# A nanobody against the strand face of a thioesterase

The nanobody covered a patch of neighbouring strands and adjoining loops on a thioesterase from Xanthomonadales. The surface mixed charged side chains with threonines and small hydrophobic groups. All structures and binding outcomes described here were computed, and none was tested experimentally.

Target sequence: MTIRDRRAVHNHLGTVHAIALCAMAELAAGLLAEAGLPAAMRWIPRGMSVEYLAKARGRMRATATFAEPPRVAAEGYTLPVEVVVVDPAGTAVLHARIAMWVSPRPRLGG

Starting nanobody: QVQLVESGGGLVQAGGTLKLSCAASGSISKIFEMAWYRQAPGKQRELVASILKGGSTDYADSVKGRFTISKDNAENTLYLRMNSLKPEDTAVYYCKALLISGRRVSDYWGQGTQVTVSS

This is the structural model for those sequences.
């Protein structure tokens, strides 16, 4: 079963600083990974690239999706997450791509 | 390039139903999200509903339970079914497509279609 899209919302009034936008993107990606990965897999973010697209003002909406289907795997793999942050009028203000390292959870009692 | 053409707006009495359509053409394979926005006179444009490439939807609180967003991938058409319309729903409705290609993000907007709900 593949989960291709989820969303997380982080609202901020007023002018939004670039670091806060990055924090929104990371939060959205983390919520996506927690909700959307198979129970047998765990994740850690390994990196993020960011493009600042427009001045950020008002209440922001971050939307995160997996760039490719998550899967159960015996080995670790990289799963990119795409995040776009938009302002209330629908203008994209930030695009982030987060490299998630997805790997099997350790078994207990085997 | 993506072109978006809305249709289906009009005048309807309160309690009525309309179905808006947005036909998408051009380089549509990179669409990340499609959405309906609306703008009433004197107000800022606001999100009504959105749908992601994978089918996940979201709705403004003011329209939940009354409006349904959907898409037909074979026809590359986005729909908004609007039930139980209220005068407060009167606005120009815009179709939006957000595309991601590599590091480039592009917005495309339709021309808008007027919805007028009379009491």
């Amino acid at each position: 079963m593949t989960i291709r899209d989820r969303r997380a919302v982080h609202n901020h009034l007023g002018t939004v600083h670039a670091i806060a936008l990055c924090a929104m993107a990371e939060l959205a990606a983390g919520l996506l990974a927690e909700a959307g990965l198979p129970a047998a897999m765990r994740w850690i973010p390994r990196g993020m690239s960011v493009e600042y697209l427009a001045k950020a003002r008002g209440r922001m909406r971050a939307t995160a999706t997996f760039a490719e289907p998550p899967r159960v795997a015996a080995e670790g793999y990289t799963l990119p997450v795409e995040v776009v942050v938009v302002d209330p009028a629908g203008t994209a203000v930030l695009h982030a791509r987060i490299a998630m390292w997805v790997s099997p959870r350790p078994r207990l009692g085997g | 390039q993506v072109q978006l053409v809305e249709s289906g707006g009009g005048l309807v009495q309160a309690g009525g139903t309309l179905k808006l359509s947005c036909a998408a053409s051009g380089s549509i394979s990179k669409i990340f999200e499609m959405a309906w926005y609306r703008q009433a006179p004197g107000k800022q444009r606001e999100l009504v509903a959105s749908i992601l490439k994978g089918g996940s939807t979201d709705y403004a609180d003011s329209v939940k339970g009354r409006f349904t967003i959907s898409k037909d991938n074979a026809e590359n058409t986005l729909y908004l079914r609007m039930n139980s319309l209220k005068p407060e729903d009167t606005a120009v409705y815009y179709c939006k497509a957000l595309l991601i290609s590599g590091r480039r993000v592009s917005d495309y907007w339709g021309q808008g279609t007027q919805v007028t709900v009379s009491s």

Residues were numbered sequentially along each chain, without an antibody numbering scheme. Every mutation was made in the nanobody, and each variant was compared with the baseline, the best design up to that point. Mutations were carried forward only when a variant became the baseline.

## The binding loops and the charged side chains

The first variant combined Leu98Pro and Asp107Gly in CDR3. Leu98 had rested against target Val84, while Asp107 grazed target Gly90, Thr91 and Ala92. The pair was predicted to weaken binding greatly, and no reliable pose emerged. Proline restricts the backbone and glycine loosens it, so either could have disturbed the loop.

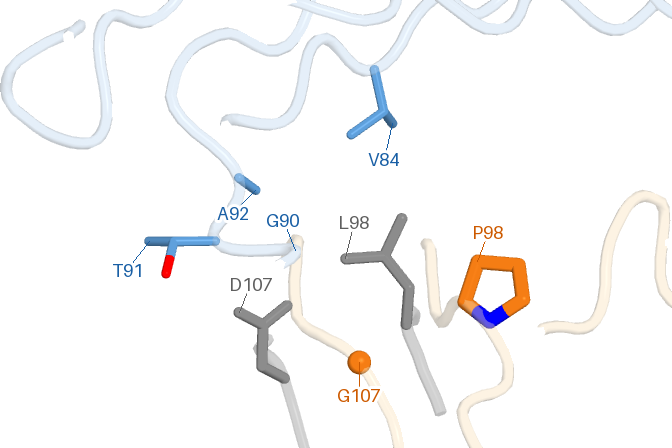
Leu98Pro and Asp107Gly beside target Val84, Gly90, Thr91 and Ala92, with old side chains gray, new ones orange and target residues blue. The close-ups each come from a single predicted structure, whose polar contacts are dashed; the text goes by what most predictions agree on, which may be fewer bonds.

Glu33Trp in CDR1 was paired with Thr57Val in CDR2. Glu33 had formed a salt bridge with target Arg61, whereas Thr57 had no steady contact. Predicted engagement of the target waned sharply, leaving no dependable pose. Exchanging the carboxylate for a bulky ring was the likelier cause, although the mutations were not separated.

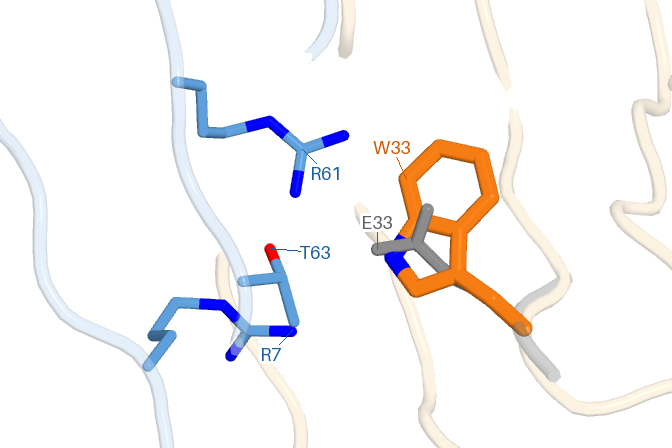
Glu33Trp, overlaid on the earlier pose, with target Arg7, Arg61 and Thr63.

Arg103Leu changed a CDR3 residue that lay against target Glu51 and formed a salt bridge with it. Relative to the baseline, the modelled interaction was weaker. Leucine only brushed target Glu51 and His95. New contacts elsewhere, including those of binder Ser50 and Leu52 with target Arg6, apparently could not compensate for the lost charge pair.

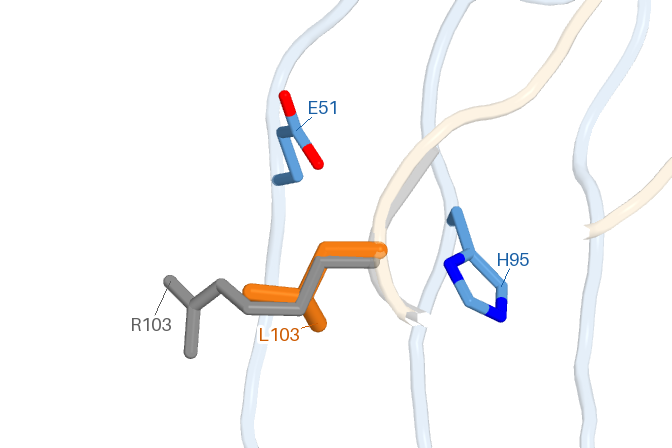
Arg103Leu with target Glu51 and His95.

Leu52Arg came with Gly102Ala. Leu52, in CDR2, had packed against target Thr63, and Gly102, in CDR3, had skimmed target His95. The predictions suggested a less potent binder. Arg52 reached target Met1 and Thr2, hydrogen bonding to the latter, while Ala102 made no steady contact. Binder Arg103 also lost its salt bridge to target Glu51, a plausible cost that either mutation might have caused.

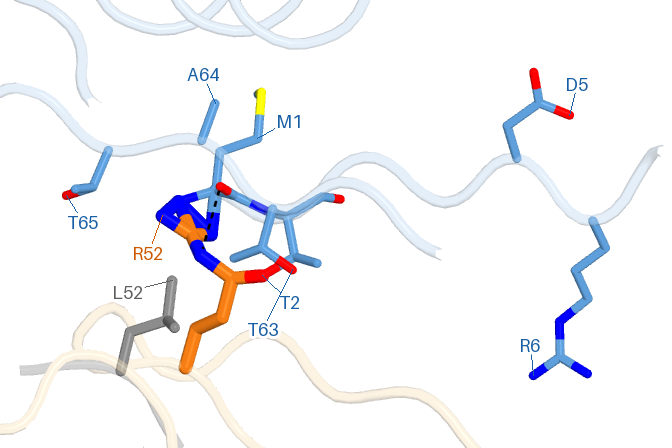
Leu52Arg with target Met1, Thr2 and Thr63.

Leu52Asp and Leu98His replaced the leucines that touched target Thr63 and Val84, respectively. Against the baseline, this variant lost heavily on predicted binding and could not be placed with confidence. Both mutations put polar groups where hydrocarbon had packed, and either may have been costly to bury.

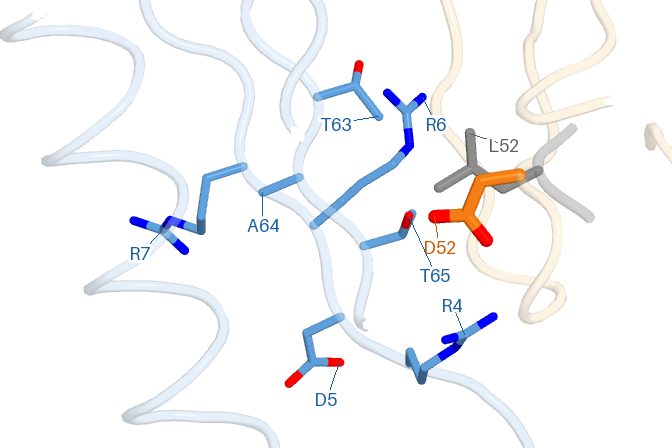
Leu52Asp with target Arg6, Arg7, Thr63 and Thr65.

## Around target Arg61, Thr63 and His95

Ser50Tyr enlarged a CDR2 residue that had scarcely reached target Arg61. It was predicted to strengthen binding, and the variant became the baseline. The ring lay against target Arg61 and Thr63, probably filling space that serine had left empty. Nearby, binder Leu52 gained contact with target Thr65, while binder Phe32 lost contact with Thr63.

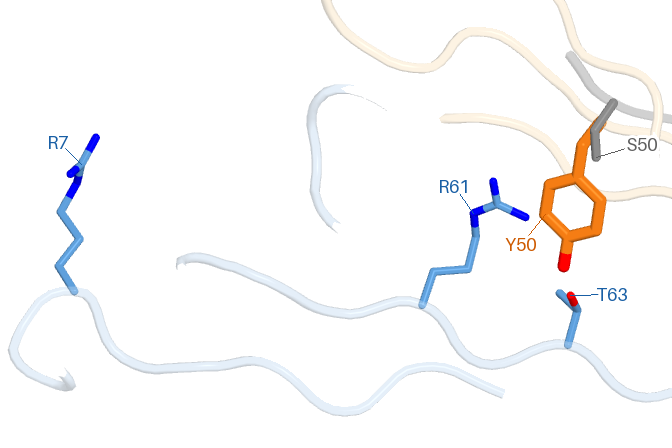
Ser50Tyr with target Arg7, Arg61 and Thr63.

Glu33Asn altered the salt-bridge partner of target Arg61, this time alone. Computed engagement fell steeply, and no credible pose remained. Asparagine is polar but shorter and uncharged, so the site seemed to need glutamate's charge, its reach, or both.

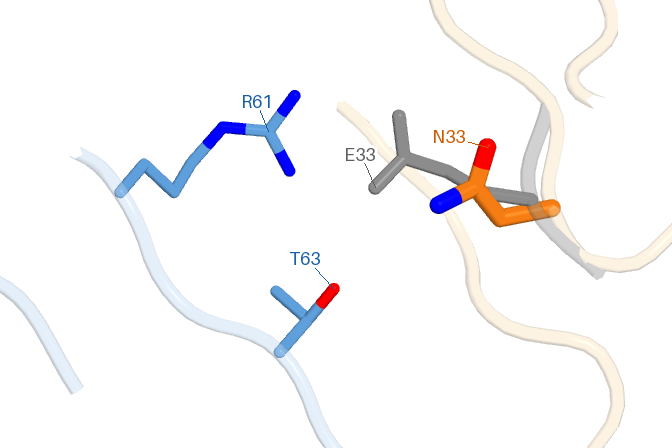
Glu33Asn, overlaid on the earlier pose, with target Arg61 and Thr63.

Val105Gln changed a CDR3 residue nestled against target Leu53 and His95. It made the predicted interaction far weaker, with no settled pose. A longer, polar amide probably suited this partly hydrophobic patch much less well than compact valine.

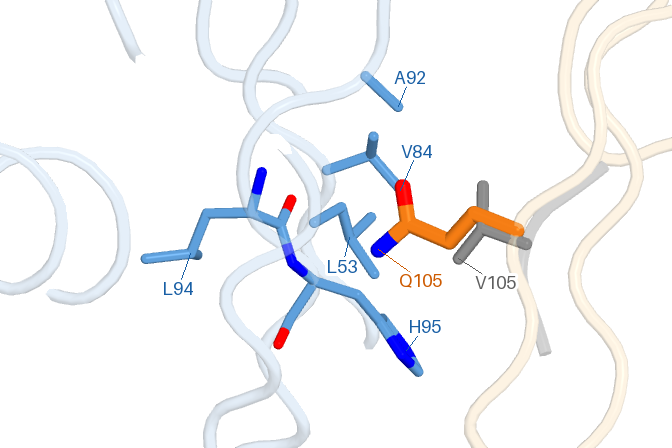
Val105Gln, overlaid on the earlier pose, with target Leu53, Val84, Ala92 and His95.

Tyr50Ser and Arg103Thr replaced the ring on target Arg61 and Thr63 and the salt-bridge partner of target Glu51. The resulting binder was expected to be less potent. Ser50 only grazed Arg61, and Thr103 made a backbone hydrogen bond with target His95. Given the earlier single mutations at these positions, both losses probably mattered.

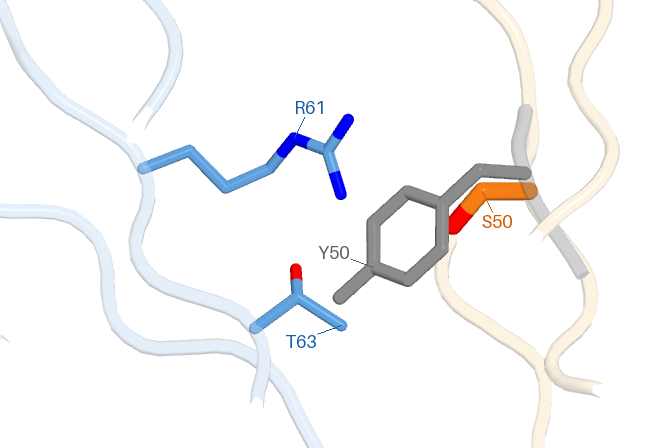
Tyr50Ser with target Arg61 and Thr63.

Leu52Thr was combined with Asp107Ala. Leu52 now touched target Thr63 and Thr65, while Asp107 still skimmed the target loop from Gly90 to Ala92. The variant won on predicted binding and became the baseline. Thr52 kept both contacts, and Ala107 had no steady partner. Binder Phe32 gained contacts with target Thr63 and Val83, and binder Glu33 hydrogen bonded to Thr63, although binder Leu98 left target Val84. The smaller side chains may have allowed a closer fit, but neither could be credited alone.

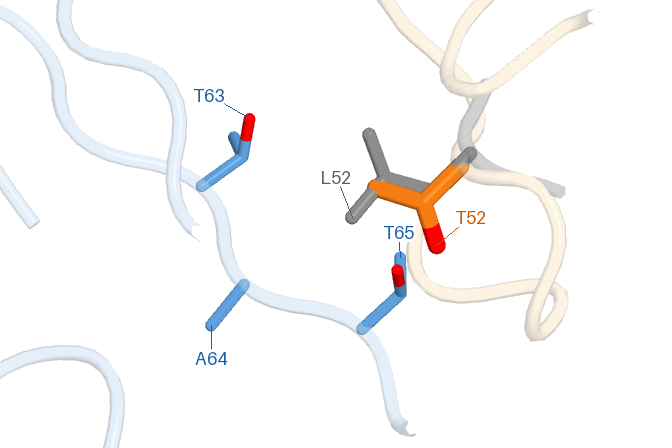
Leu52Thr with target Thr63, Ala64 and Thr65.

## CDR1 and the threonine-bearing strand

Phe32His changed the CDR1 ring that spanned target Thr63, Thr65, Glu82, Val83 and Val84. It was predicted to weaken binding greatly. The nanobody adopted a different pose, with His32 against target Pro38. Losing the broad hydrophobic contact might have contributed, but the contacts did not explain the move.

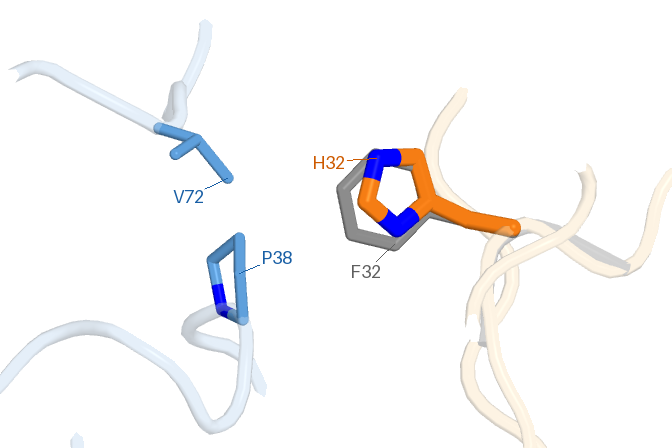
Phe32His with target Pro38 and Val72, the two designs superposed.

Phe32His was next combined with Lys96Asn. Phe32 had covered the strands as before, and Lys96, in CDR3, had touched target Gly90 and hydrogen bonded to its backbone. Predicted engagement intensified, and this variant became the baseline. His32 hydrogen bonded to target Thr63, including its backbone, and to Thr65, while packing against Ala64, Thr65 and Val84. Asn96 made no steady contact. Binder Val105 gained target Val84 and Ala92, and binder Thr52 lost target Thr65.

Histidine's effect thus depended on position 96. Releasing the lysine's hold may have let the ring settle among the threonines, but Lys96Asn was never examined alone.

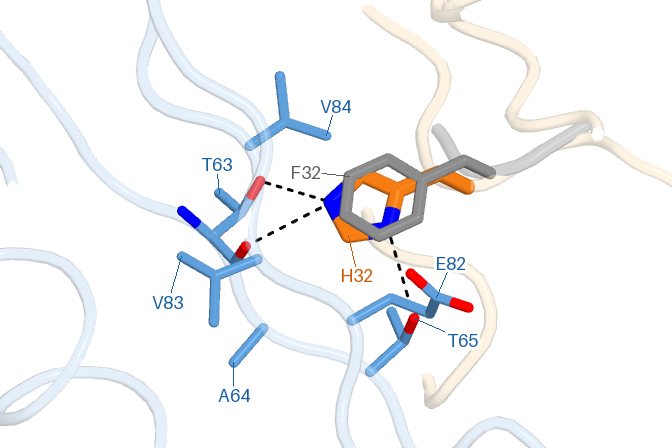
Phe32His with target Thr63, Ala64, Thr65 and Val84.

His32Arg replaced the ring now hydrogen bonded to target Thr63 and Thr65. Relative to the baseline, the modelled interaction was weaker. Arginine bonded to Thr65 and the backbone of target Phe66, but gave up the Thr63 bonds and the ring's packing. Its long, flexible chain probably overshot the site.

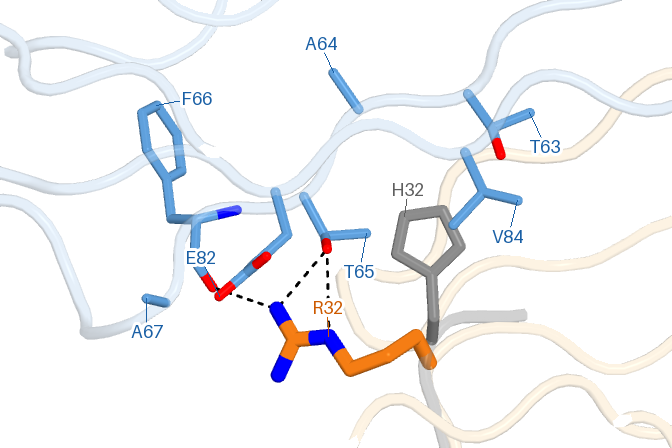
His32Arg with target Thr63, Thr65 and Phe66.

His32Tyr and Tyr50Ser changed both the histidine on the target threonines and the ring on target Arg61 and Thr63. The predictions pointed to a much less potent binder. Tyr32 hydrogen bonded to the target backbone at Thr63, Glu82 and Val84, yet Ser50 hardly reached Arg61, and binder Thr52 shifted from Thr63 to Thr65. The new bonds apparently did not offset what was lost around Thr63.

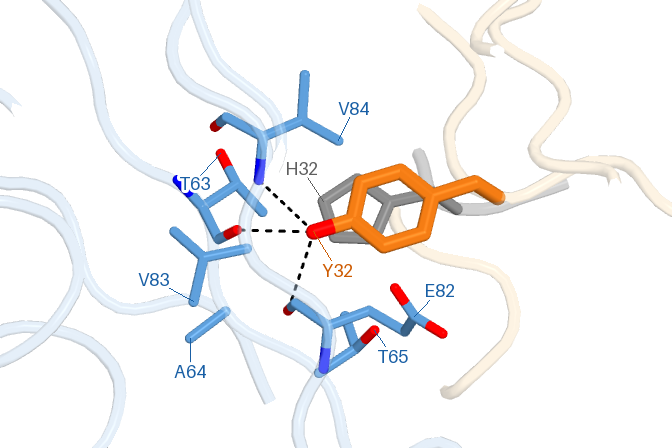
His32Tyr with target Thr63, Thr65, Glu82 and Val84.

His32Phe and Tyr50Ser replaced the same two residues, both of which had touched target Thr63. This variant lost to the baseline on predicted binding. Phe32 regained its broad packing without histidine's hydrogen bonds, and Ser50 hydrogen bonded to target Arg61. Both substitutions may have contributed. The loss was smaller than with Tyr32, suggesting that the extra hydroxyl was poorly accommodated.

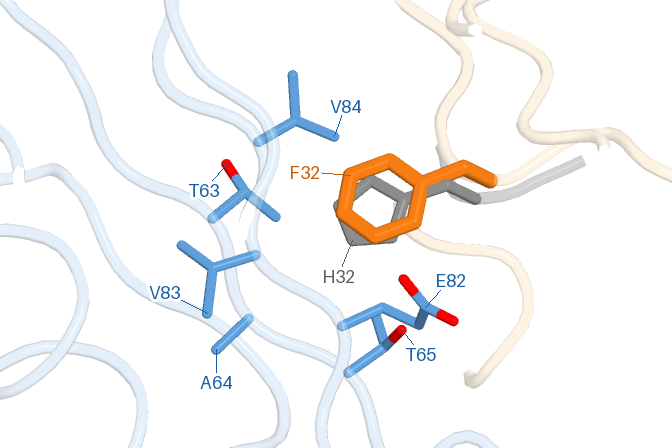
His32Phe with target Thr63, Thr65, Glu82, Val83 and Val84.

## The CDR2 and CDR3 flanks

Thr52Phe and Arg103Val changed the residue resting on target Thr63 and the one paired with target Glu51. Together they were predicted to weaken binding greatly. Phe52 touched target Thr63 and Thr65, Val103 met Glu51 without a salt bridge, and binder Val105 lost target Ala92. The missing charge pair probably hurt again, and the bulk at position 52 may have added to the cost.

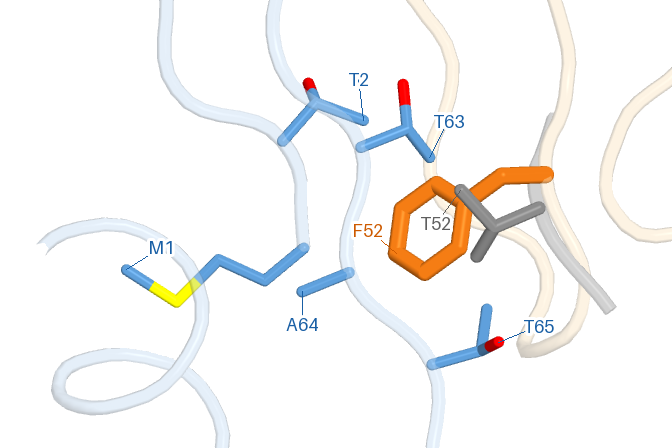
Thr52Phe with target Thr63, Ala64 and Thr65.

Ile100Phe enlarged a CDR3 residue lying against target Glu82, Val84 and His95. Predicted engagement waned. Phenylalanine touched the same residues, so the contacts offered no explanation, although a flat ring may have fitted less snugly than a branched chain.

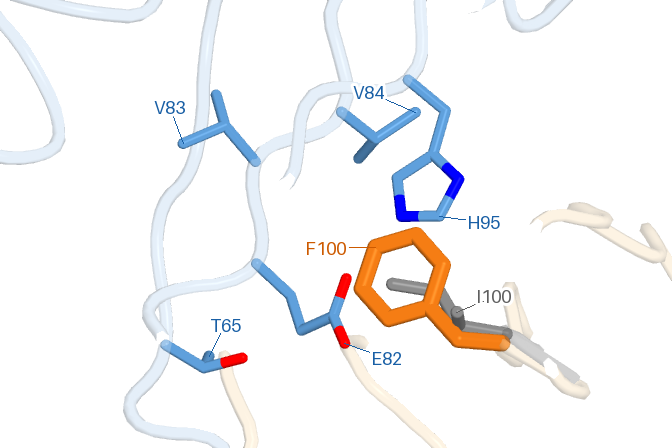
Ile100Phe with target Glu82, Val84 and His95.

## What the target surface favored

The best design carried Phe32His, Ser50Tyr, Leu52Thr, Lys96Asn and Asp107Ala. It was predicted to bind far better than the starting nanobody, with a confidently modelled interface.

Final nanobody: QVQLVESGGGLVQAGGTLKLSCAASGSISKIHEMAWYRQAPGKQRELVAYITKGGSTDYADSVKGRFTISKDNAENTLYLRMNSLKPEDTAVYYCNALLISGRRVSAYWGQGTQVTVSS

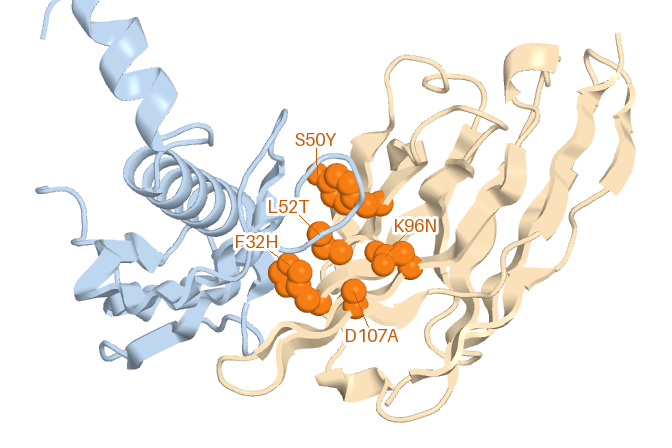
The final complex, with the target pale blue, the nanobody pale orange and side chains that differ from the start as orange spheres.

The predictions favored complementary charges at binder Glu33 and Arg103, facing target Arg61 and Glu51. They favored an aromatic ring at binder position 50 over target Arg61 and Thr63, and branched hydrophobic side chains at 100 and 105 around target Val84 and His95. Framework residues Tyr37, Arg45 and Leu47 held target Arg61 and the loop at Ala89 and Gly90, but were never varied.

On the target threonines, the predictions preferred histidine at binder position 32, provided that Asn96 accompanied it. Small Thr52 and Ala107 were favored as a pair. The changes to avoid were removing either salt bridge, shrinking Tyr50 to serine, and introducing Gln105, Phe100, Arg32 or Tyr32. Charged or aromatic residues at 52, and proline or histidine at 98, also fared poorly in the predictions, though only ever alongside another mutation.